The target is a nucleotidyltransferase with this sequence: MRSDTERLRDILEAIENIEKYTKQGKQRFEQDELVYTWIVYHLQIIGEASSAMSKTFMENHLEIPWRDMIDFRNILVHEYFQIDSRIIWKVVTEELPNLKKMVLEILKKLHD

The starting design is a 69-residue minibinder: SKAMAMARLARASRTLSAEELAESLKRFFEEHDFDEDDVAELERLIRNNASREALRRFLKRIKEKFVNQ

This is the structural model for those sequences.
Amino acid sequence: MRSDTERLRDILEAIENIEKYTKQGKQRFEQDELVYTWIVYHLQIIGEASSAMSKTFMENHLEIPWRDMIDFRNILVHEYFQIDSRIIWKVVTEELPNLKKMVLEILKKLHD
Amino acid sequence: SKAMAMARLARASRTLSAEELAESLKRFFEEHDFDEDDVAELERLIRNNASREALRRFLKRIKEKFVNQ
Repeated sequence: MRSDTERLRDILEAIENIEKYTKQGKQRFEQDELVYTWIVYHLQIIGEASSAMSKTFMENHLEIPWRDMIDFRNILVHEYFQIDSRIIWKVVTEELPNLKKMVLEILKKLHD
Repeated sequence: SKAMAMARLARASRTLSAEELAESLKRFFEEHDFDEDDVAELERLIRNNASREALRRFLKRIKEKFVNQ
């Protein structure tokens, strides 16, 4: 059974995997199906890990937008071909950096 | 969070009534920052009991502005 800390590390790793390809720019994301699929896959991992987080942990870390990430994963799963890729791009470029910062701060506090 | 909320609202708008969509847009605008002109236009649409179609066109315009910034 994975701990909340292990799930938080899964979120960090997924963000870092996304960053490998967002560095290559919006055009690559829009034109390369493998890059698009890779990014969408890791966004789903973030939502799944958030969904599996304990209620107590989520209540103690309200700086993380747990519900948003869970809901976004549900949109990606159910509307893969209908979602506007430009919205996905905004999420990964404008919202994931703050999420990464919050995750790193929490992991630092958990590391004695 | 604005981008994720936009995605959620765009999805919901396909099935929401005009009243439900107006209320959802109101909450979205209360929770996030928008240009004064866009706030004023939403207020006008709500005040005038705008149709579902007018509200969906407004949401589409707001989304286009957001993704092109």

The site is mostly helical. The target's hydrophobic Phe72, Ile87 and Val91 lie among acidic residues (Asp68, Asp71, Glu79, Asp84, Glu95) and basic ones (Arg86, Lys90), and the binder meets them with helices 1 and 4. All structures and binding effects here are computed, not measured in a laboratory. Each mutant is made from, and compared with, the best design so far, called the parent.

## Positions 3 and 11

In binder helix 1, Ala3 touches target Lys90 and Val91 and makes a backbone hydrogen bond to Glu95, while Arg11 forms a salt bridge with target Glu79. Would p.Ala3Leu/p.Arg11Trp outcompete the parent?

No, it is predicted to lose heavily. Leu3 reaches target Ile87 but gives up the hydrogen bond, and Trp11 lies against target Ile75, His78 and Glu79 without a salt bridge. Binder Met6 and Phe66 both lose target Ile87, suggesting that the added bulk disturbs neighbouring packing.

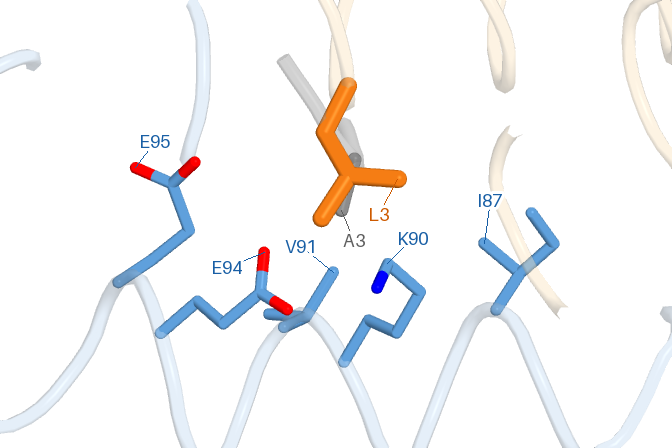
The p.Ala3Leu change, with the old side chain gray, the new one orange, and target residues including Ile87, Lys90 and Val91 blue. Each close-up shows one of several predicted models, with close polar atoms joined by dashes; the text follows the consensus of the predictions, so the two can differ.

## Positions 66 and 69

Binder Phe66, in helix 4, rests on target Ile87 and Lys90. Its backbone hydrogen-bonds to that lysine, as does the backbone of the binder's terminal Gln69. Could you say whether p.Phe66Lys/p.Gln69Leu favours binding?

No, it is computed to be strongly unfavourable. The mutant cannot be placed reliably on the target. Putting a positive charge in place of a ring beside target Lys90 is one plausible cause.

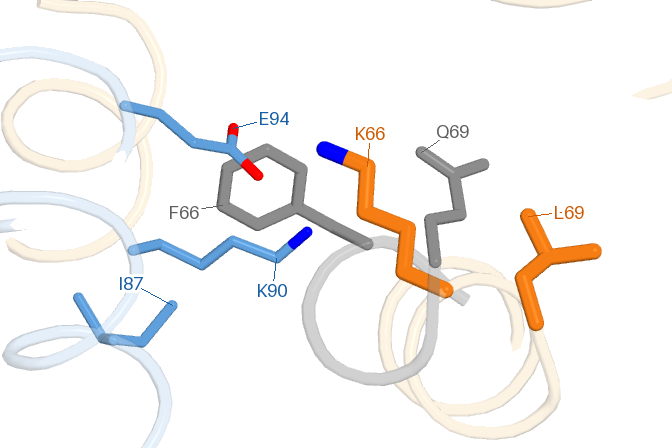
The p.Phe66Lys/p.Gln69Leu mutant laid onto the parent's pose, with target Ile87, Lys90 and Glu94.

## Positions 8 and 11

Along helix 1, Arg8 forms salt bridges with target Asp68 and Asp71, and Arg11 with target Glu79. If p.Arg8Phe/p.Arg11Lys were the only difference, would binding remain the same?

No, it is expected to decrease. Phe8 contacts target Asp71 and Ile75, and Lys11 touches Glu79, but neither forms a salt bridge. The aspartates probably prefer a positive partner to a ring.

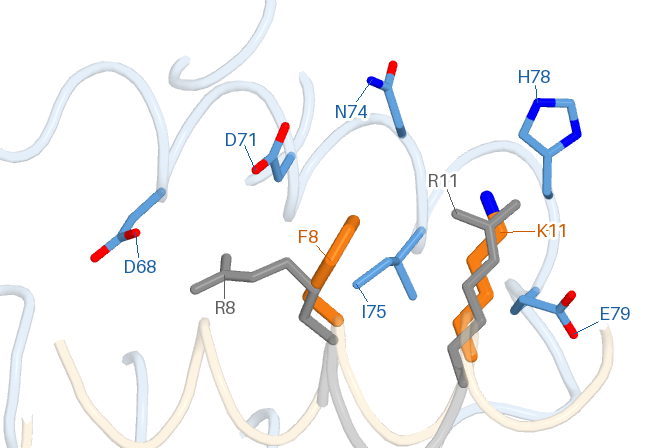
The p.Arg8Phe/p.Arg11Lys changes beside target Asp68, Asp71, Ile75 and Glu79.

## Positions 11 and 66

With Arg11 pairing with target Glu79 and Phe66 covering target Ile87 and Lys90, would p.Arg11Leu/p.Phe66Leu beat the parent?

No, the prediction is that it would lose. Leu11 touches target Ile75 and Glu79 with no charge to offer, and the smaller Leu66 keeps Lys90 but misses Ile87. Binder Ala3 also loses target Val91 and Glu95. Either change could be responsible.

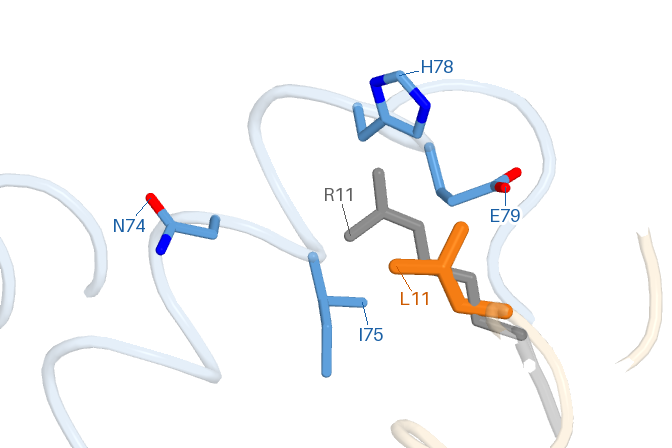
The p.Arg11Leu change near target Ile75, His78 and Glu79.

## Positions 4 and 11

Met4, in helix 1, sits among target Asp68, Met69, Phe72 and Val91, and Arg11 bridges to target Glu79. May I ask whether p.Met4Ile/p.Arg11Lys is favourable?

Yes, predicted binding improves, and this mutant becomes the parent. Ile4 keeps target Asp68, Phe72 and Val91, Lys11 touches Glu79 without a salt bridge, and Arg8 gains packing against Asp71, although binder Ala3 loosens its contacts. Isoleucine, being less flexible than methionine, may settle into the hydrophobic patch at less cost, but its effect is not isolated.

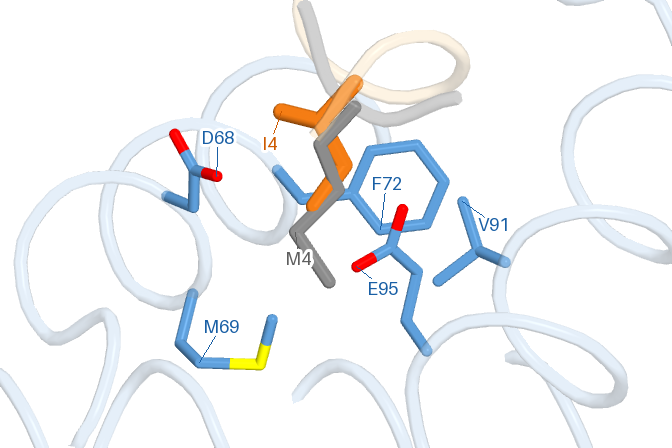
The p.Met4Ile change among target Asp68, Met69, Phe72 and Val91.

## Positions 1 and 3

The binder's N-terminal Ser1 hydrogen-bonds to target Asp68 and Glu95, while Ala3 now only grazes target Ile87, Lys90, Val91 and Glu95. Would binding stay the same with p.Ser1Asp/p.Ala3Arg?

No, it is predicted to fall sharply, and no dependable binding arrangement emerges. Asp1 may be repelled by the target's acids, and Arg3 may be too large and too positive beside target Lys90.

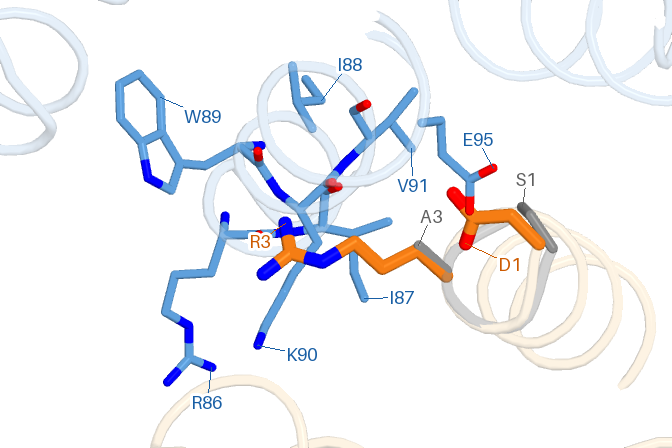
The p.Ser1Asp/p.Ala3Arg mutant laid onto the parent's pose, with target Ile87, Lys90, Val91 and Glu95.

## Positions 63 and 64

In helix 4, Lys63 pairs with target Asp84 and touches Ile87, while Glu64 pairs with target Arg86. Each also lies near a like charge. Would p.Lys63Met/p.Glu64Phe outcompete the parent?

No, it is expected to fall far behind. The new side chains cannot be located with confidence, but the complementary charges seem to be worth more than any repulsion they bring.

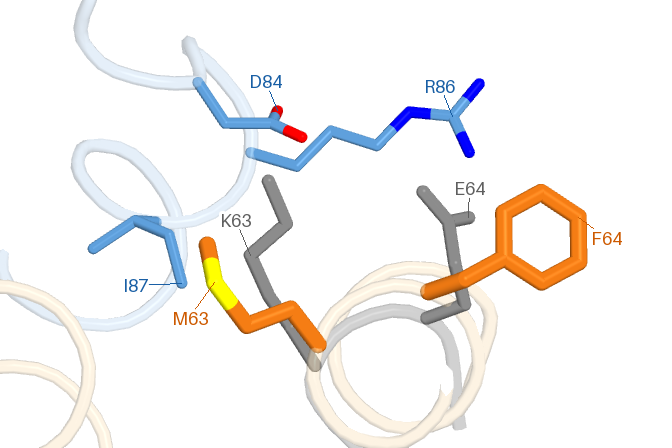
The p.Lys63Met/p.Glu64Phe changes with target Asp84, Arg86 and Ile87.

## Positions 8 and 66

Arg8 engages target Asp68 and Asp71, and Phe66 leans on target Ile87 and Lys90. Could you tell me whether p.Arg8Lys/p.Phe66Gly helps binding?

No, it is modelled as unfavourable. Lys8 bridges to target Asp71 and touches Ile75 but loses Asp68, and Gly66 retains only its backbone hydrogen bond. Binder Met6 and Val67 lose target Ile87, and Ala7 shifts to it from Phe72. Glycine is the likelier cause, since it removes the ring and tends to destabilise helices.

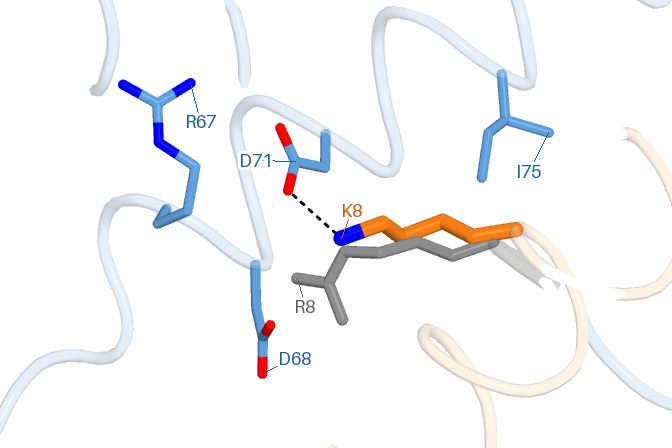
The p.Arg8Lys change beside target Asp68, Asp71 and Ile75.

## Positions 1 and 6

Ser1 hydrogen-bonds to target Glu95 and, through its backbone, to Asp68. Met6, in helix 1, touches target Ile87. If p.Ser1Met/p.Met6Ile were the only difference, would binding be unchanged?

No, it is predicted to increase, so these changes are carried forward in a new parent. Met1 keeps the backbone bond and spreads over target Pro65, Asp68, Met69 and Glu95, while Ile6 stays on Ile87. Binder Lys2 gains a backbone hydrogen bond to target Glu95, and Ala3 regains Lys90 and Val91. The extra nonpolar contact from Met1 is a likely reason, though Ile6 may contribute.

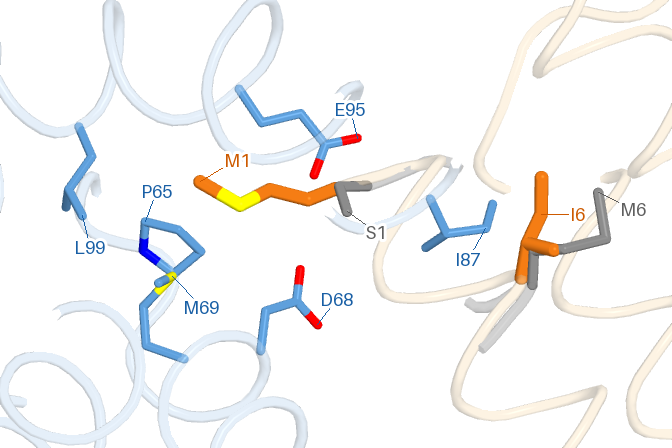
The p.Ser1Met/p.Met6Ile changes with target Pro65, Asp68, Met69, Ile87 and Glu95.

## Positions 4 and 6

Ile4 nestles against target Asp68, Phe72 and Val91, and Ile6 against target Ile87. Would p.Ile4Leu/p.Ile6His win against the parent?

No, it is computed to bind less well. Leu4 and His6 touch the same target residues as before, so the contacts do not explain the loss. Leucine's different branching or histidine's polarity might fit less comfortably.

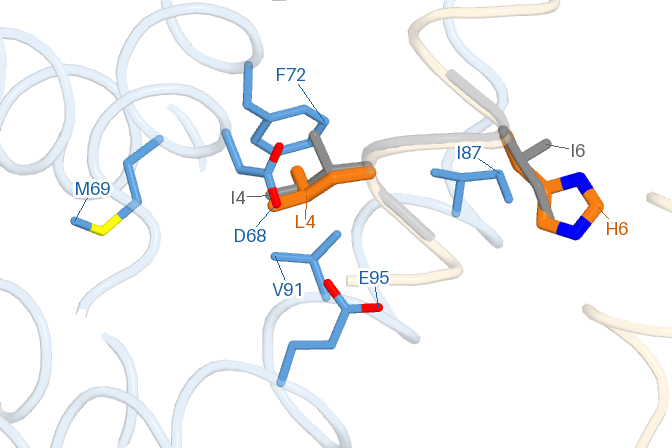
The p.Ile4Leu/p.Ile6His changes with target Asp68, Phe72, Ile87 and Val91.

## Positions 8 and 14

Arg8 pairs with target Asp68 and Asp71, and Arg14, further along helix 1, with target Glu79. Is p.Arg8Lys/p.Arg14Gln favourable?

It is predicted to be about neutral, and the parent stays. Lys8 preserves the salt bridges and adds target Ile75, whereas Gln14 hardly reaches Glu79. Lysine appears to be an adequate substitute at position 8, and the bridge from position 14 may matter little.

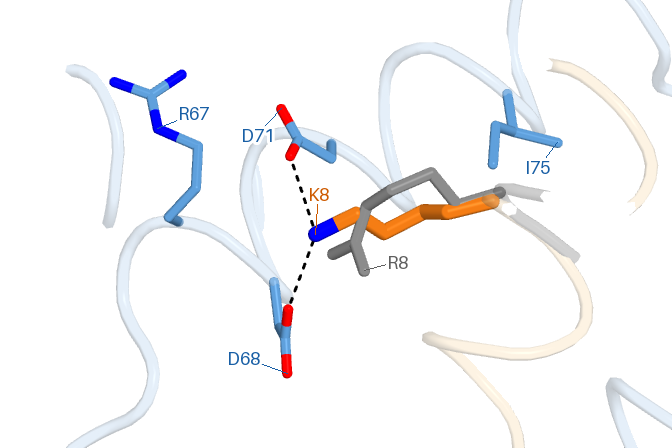
The p.Arg8Lys change with target Arg67, Asp68, Asp71 and Ile75.

## Positions 31 and 37

Neither Glu31 in binder helix 2 nor Asp37 in helix 3 touches the target consistently. Would binding remain the same with p.Glu31Asn/p.Asp37Gly?

Yes, predicted binding is much the same, and the parent is kept. Asn31 and Gly37 make no lasting target contact either, which probably explains the result.

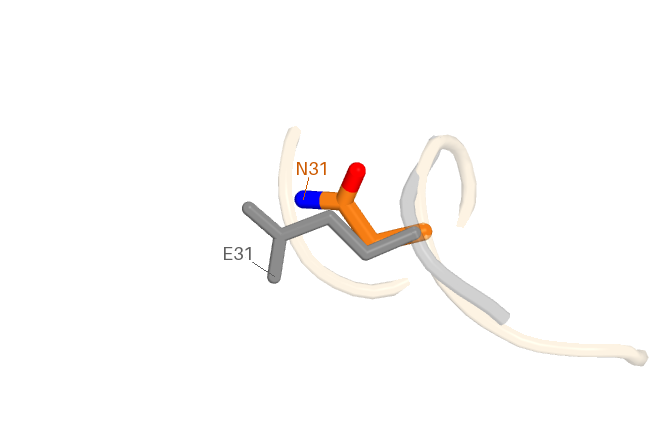
The p.Glu31Asn change, with no target residue close enough to draw.

## Positions 8 and 28

Arg8 bridges to target Asp68 and Asp71, while Phe28, in binder helix 2, has no regular target partner. Would p.Arg8Lys/p.Phe28Leu outcompete the parent?

Plausibly not; they are modelled as evenly matched, so the parent remains. Lys8 again holds the aspartates and touches target Ile75, suggesting that charge is what counts there. Leu28 stays off the interface. Binder Ile6 and Ala7 lose target Ile87 and Phe72, respectively, at no apparent net cost.

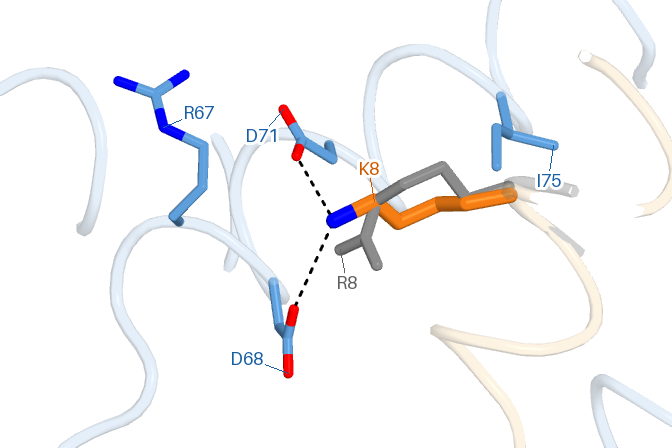
The p.Arg8Lys change near target Asp68, Asp71 and Ile75.

## Positions 28 and 35

Binder Phe28 and the loop residue Asp35 both lie outside the interface. Could you say whether p.Phe28Leu/p.Asp35Pro is favourable?

It is expected to be neither helpful nor harmful, and is not carried forward. Neither new residue engages the target, and the loop seems to tolerate proline. Binder Ile6 and Ala7 again lose their packing, perhaps an indirect effect of Leu28.

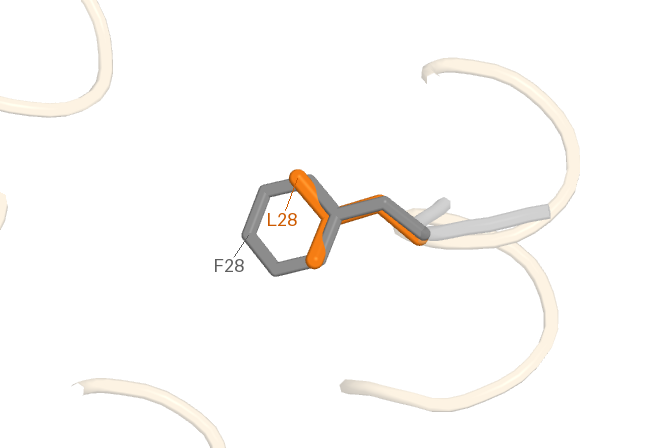
The p.Phe28Leu change, with no target residue near enough to show.

## Positions 4 and 7

Ile4 contacts target Asp68, Phe72 and Val91, and Ala7, one helical turn away, also meets Phe72. If p.Ile4Tyr/p.Ala7Arg were the only difference, would binding hold steady?

No, it is predicted to drop steeply, and the mutant finds no well-defined position on the target. Larger, more polar side chains probably cannot fit against target Phe72.

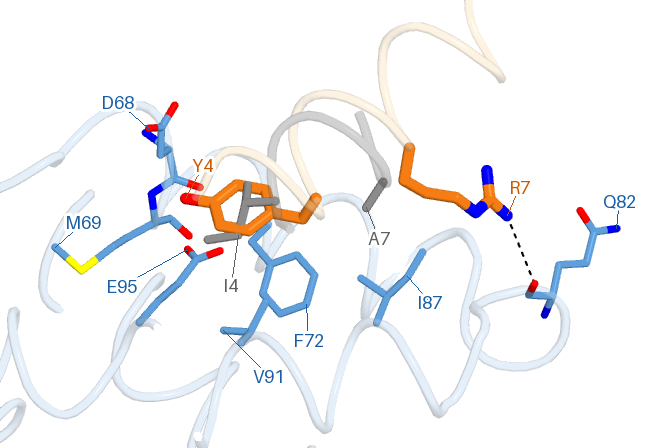
The p.Ile4Tyr/p.Ala7Arg changes with target Asp68, Phe72, Ile87 and Val91.

## Positions 3 and 7

Ala3 touches target Lys90 and Val91 and hydrogen-bonds through its backbone to Glu95, while Ala7 faces target Phe72. Would p.Ala3Phe/p.Ala7Val outcompete the parent?

No, it is computed to lose by a wide margin. Phe3 contacts target Ile87, Lys90, Glu94 and Glu95 but leaves Val91, and Val7 trades Phe72 for Ile75 and Ile87. Binder Met1 gains target Leu99 and Lys11 a salt bridge with Glu79, but Ile6 and Phe66 lose target Ile87, and Phe66 its hydrogen bond to Lys90. The added bulk may keep the helices from seating closely.

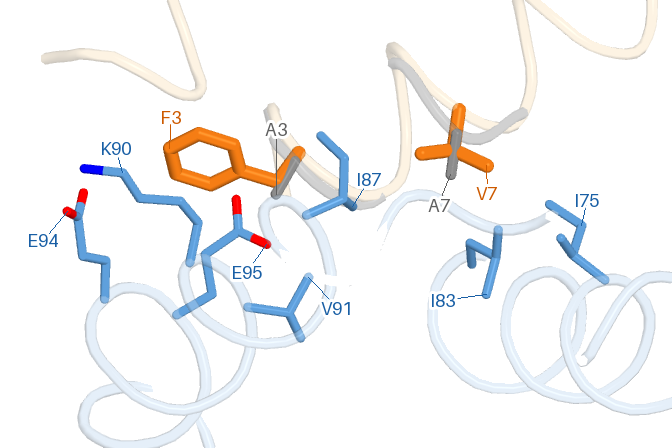
The p.Ala3Phe/p.Ala7Val changes with target Ile75, Ile87, Lys90, Val91 and Glu95.

## What does this target want from a binder?

The best design combines p.Ser1Met/p.Met4Ile/p.Met6Ile/p.Arg11Lys. It has a confidently modelled interface and is predicted to bind far better than the starting design. Its sequence is: MKAIAIARLAKASRTLSAEELAESLKRFFEEHDFDEDDVAELERLIRNNASREALRRFLKRIKEKFVNQ

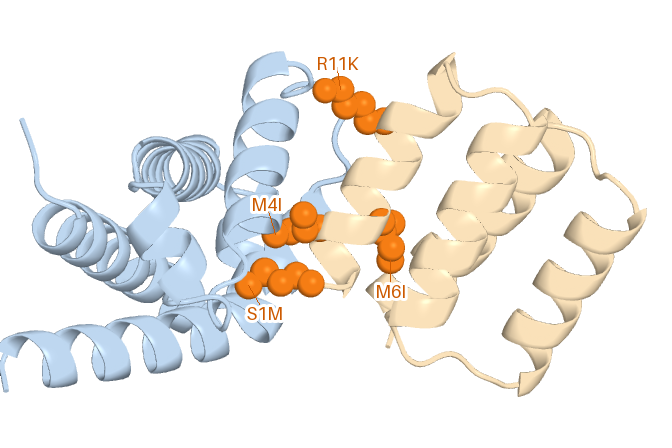
The whole final complex, with the target pale blue, the binder pale orange and the side chains that differ from the start as orange spheres.

The predictions favour a close hydrophobic fit bordered by complementary charges, though every change comes paired with another, so individual preferences are inferred. The fit comes from binder Met1 on target Pro65 and Met69, Ile4 on target Phe72 and Val91, and Ile6 and the aromatic Phe66 on target Ile87. Alanine is favoured at positions 3 and 7, where every mutant with a larger residue fares far worse.

Around this patch, the predictions favour arginine or lysine at position 8 for target Asp68 and Asp71, and binder Lys63 and Glu64 opposite target Asp84 and Arg86. Salt bridges to target Glu79 look less important, and the changes tried away from the interface make little difference. The predictions argue against crowding the contact face of helix 1, removing the ring at position 66, or stripping the charges from positions 8, 63 and 64.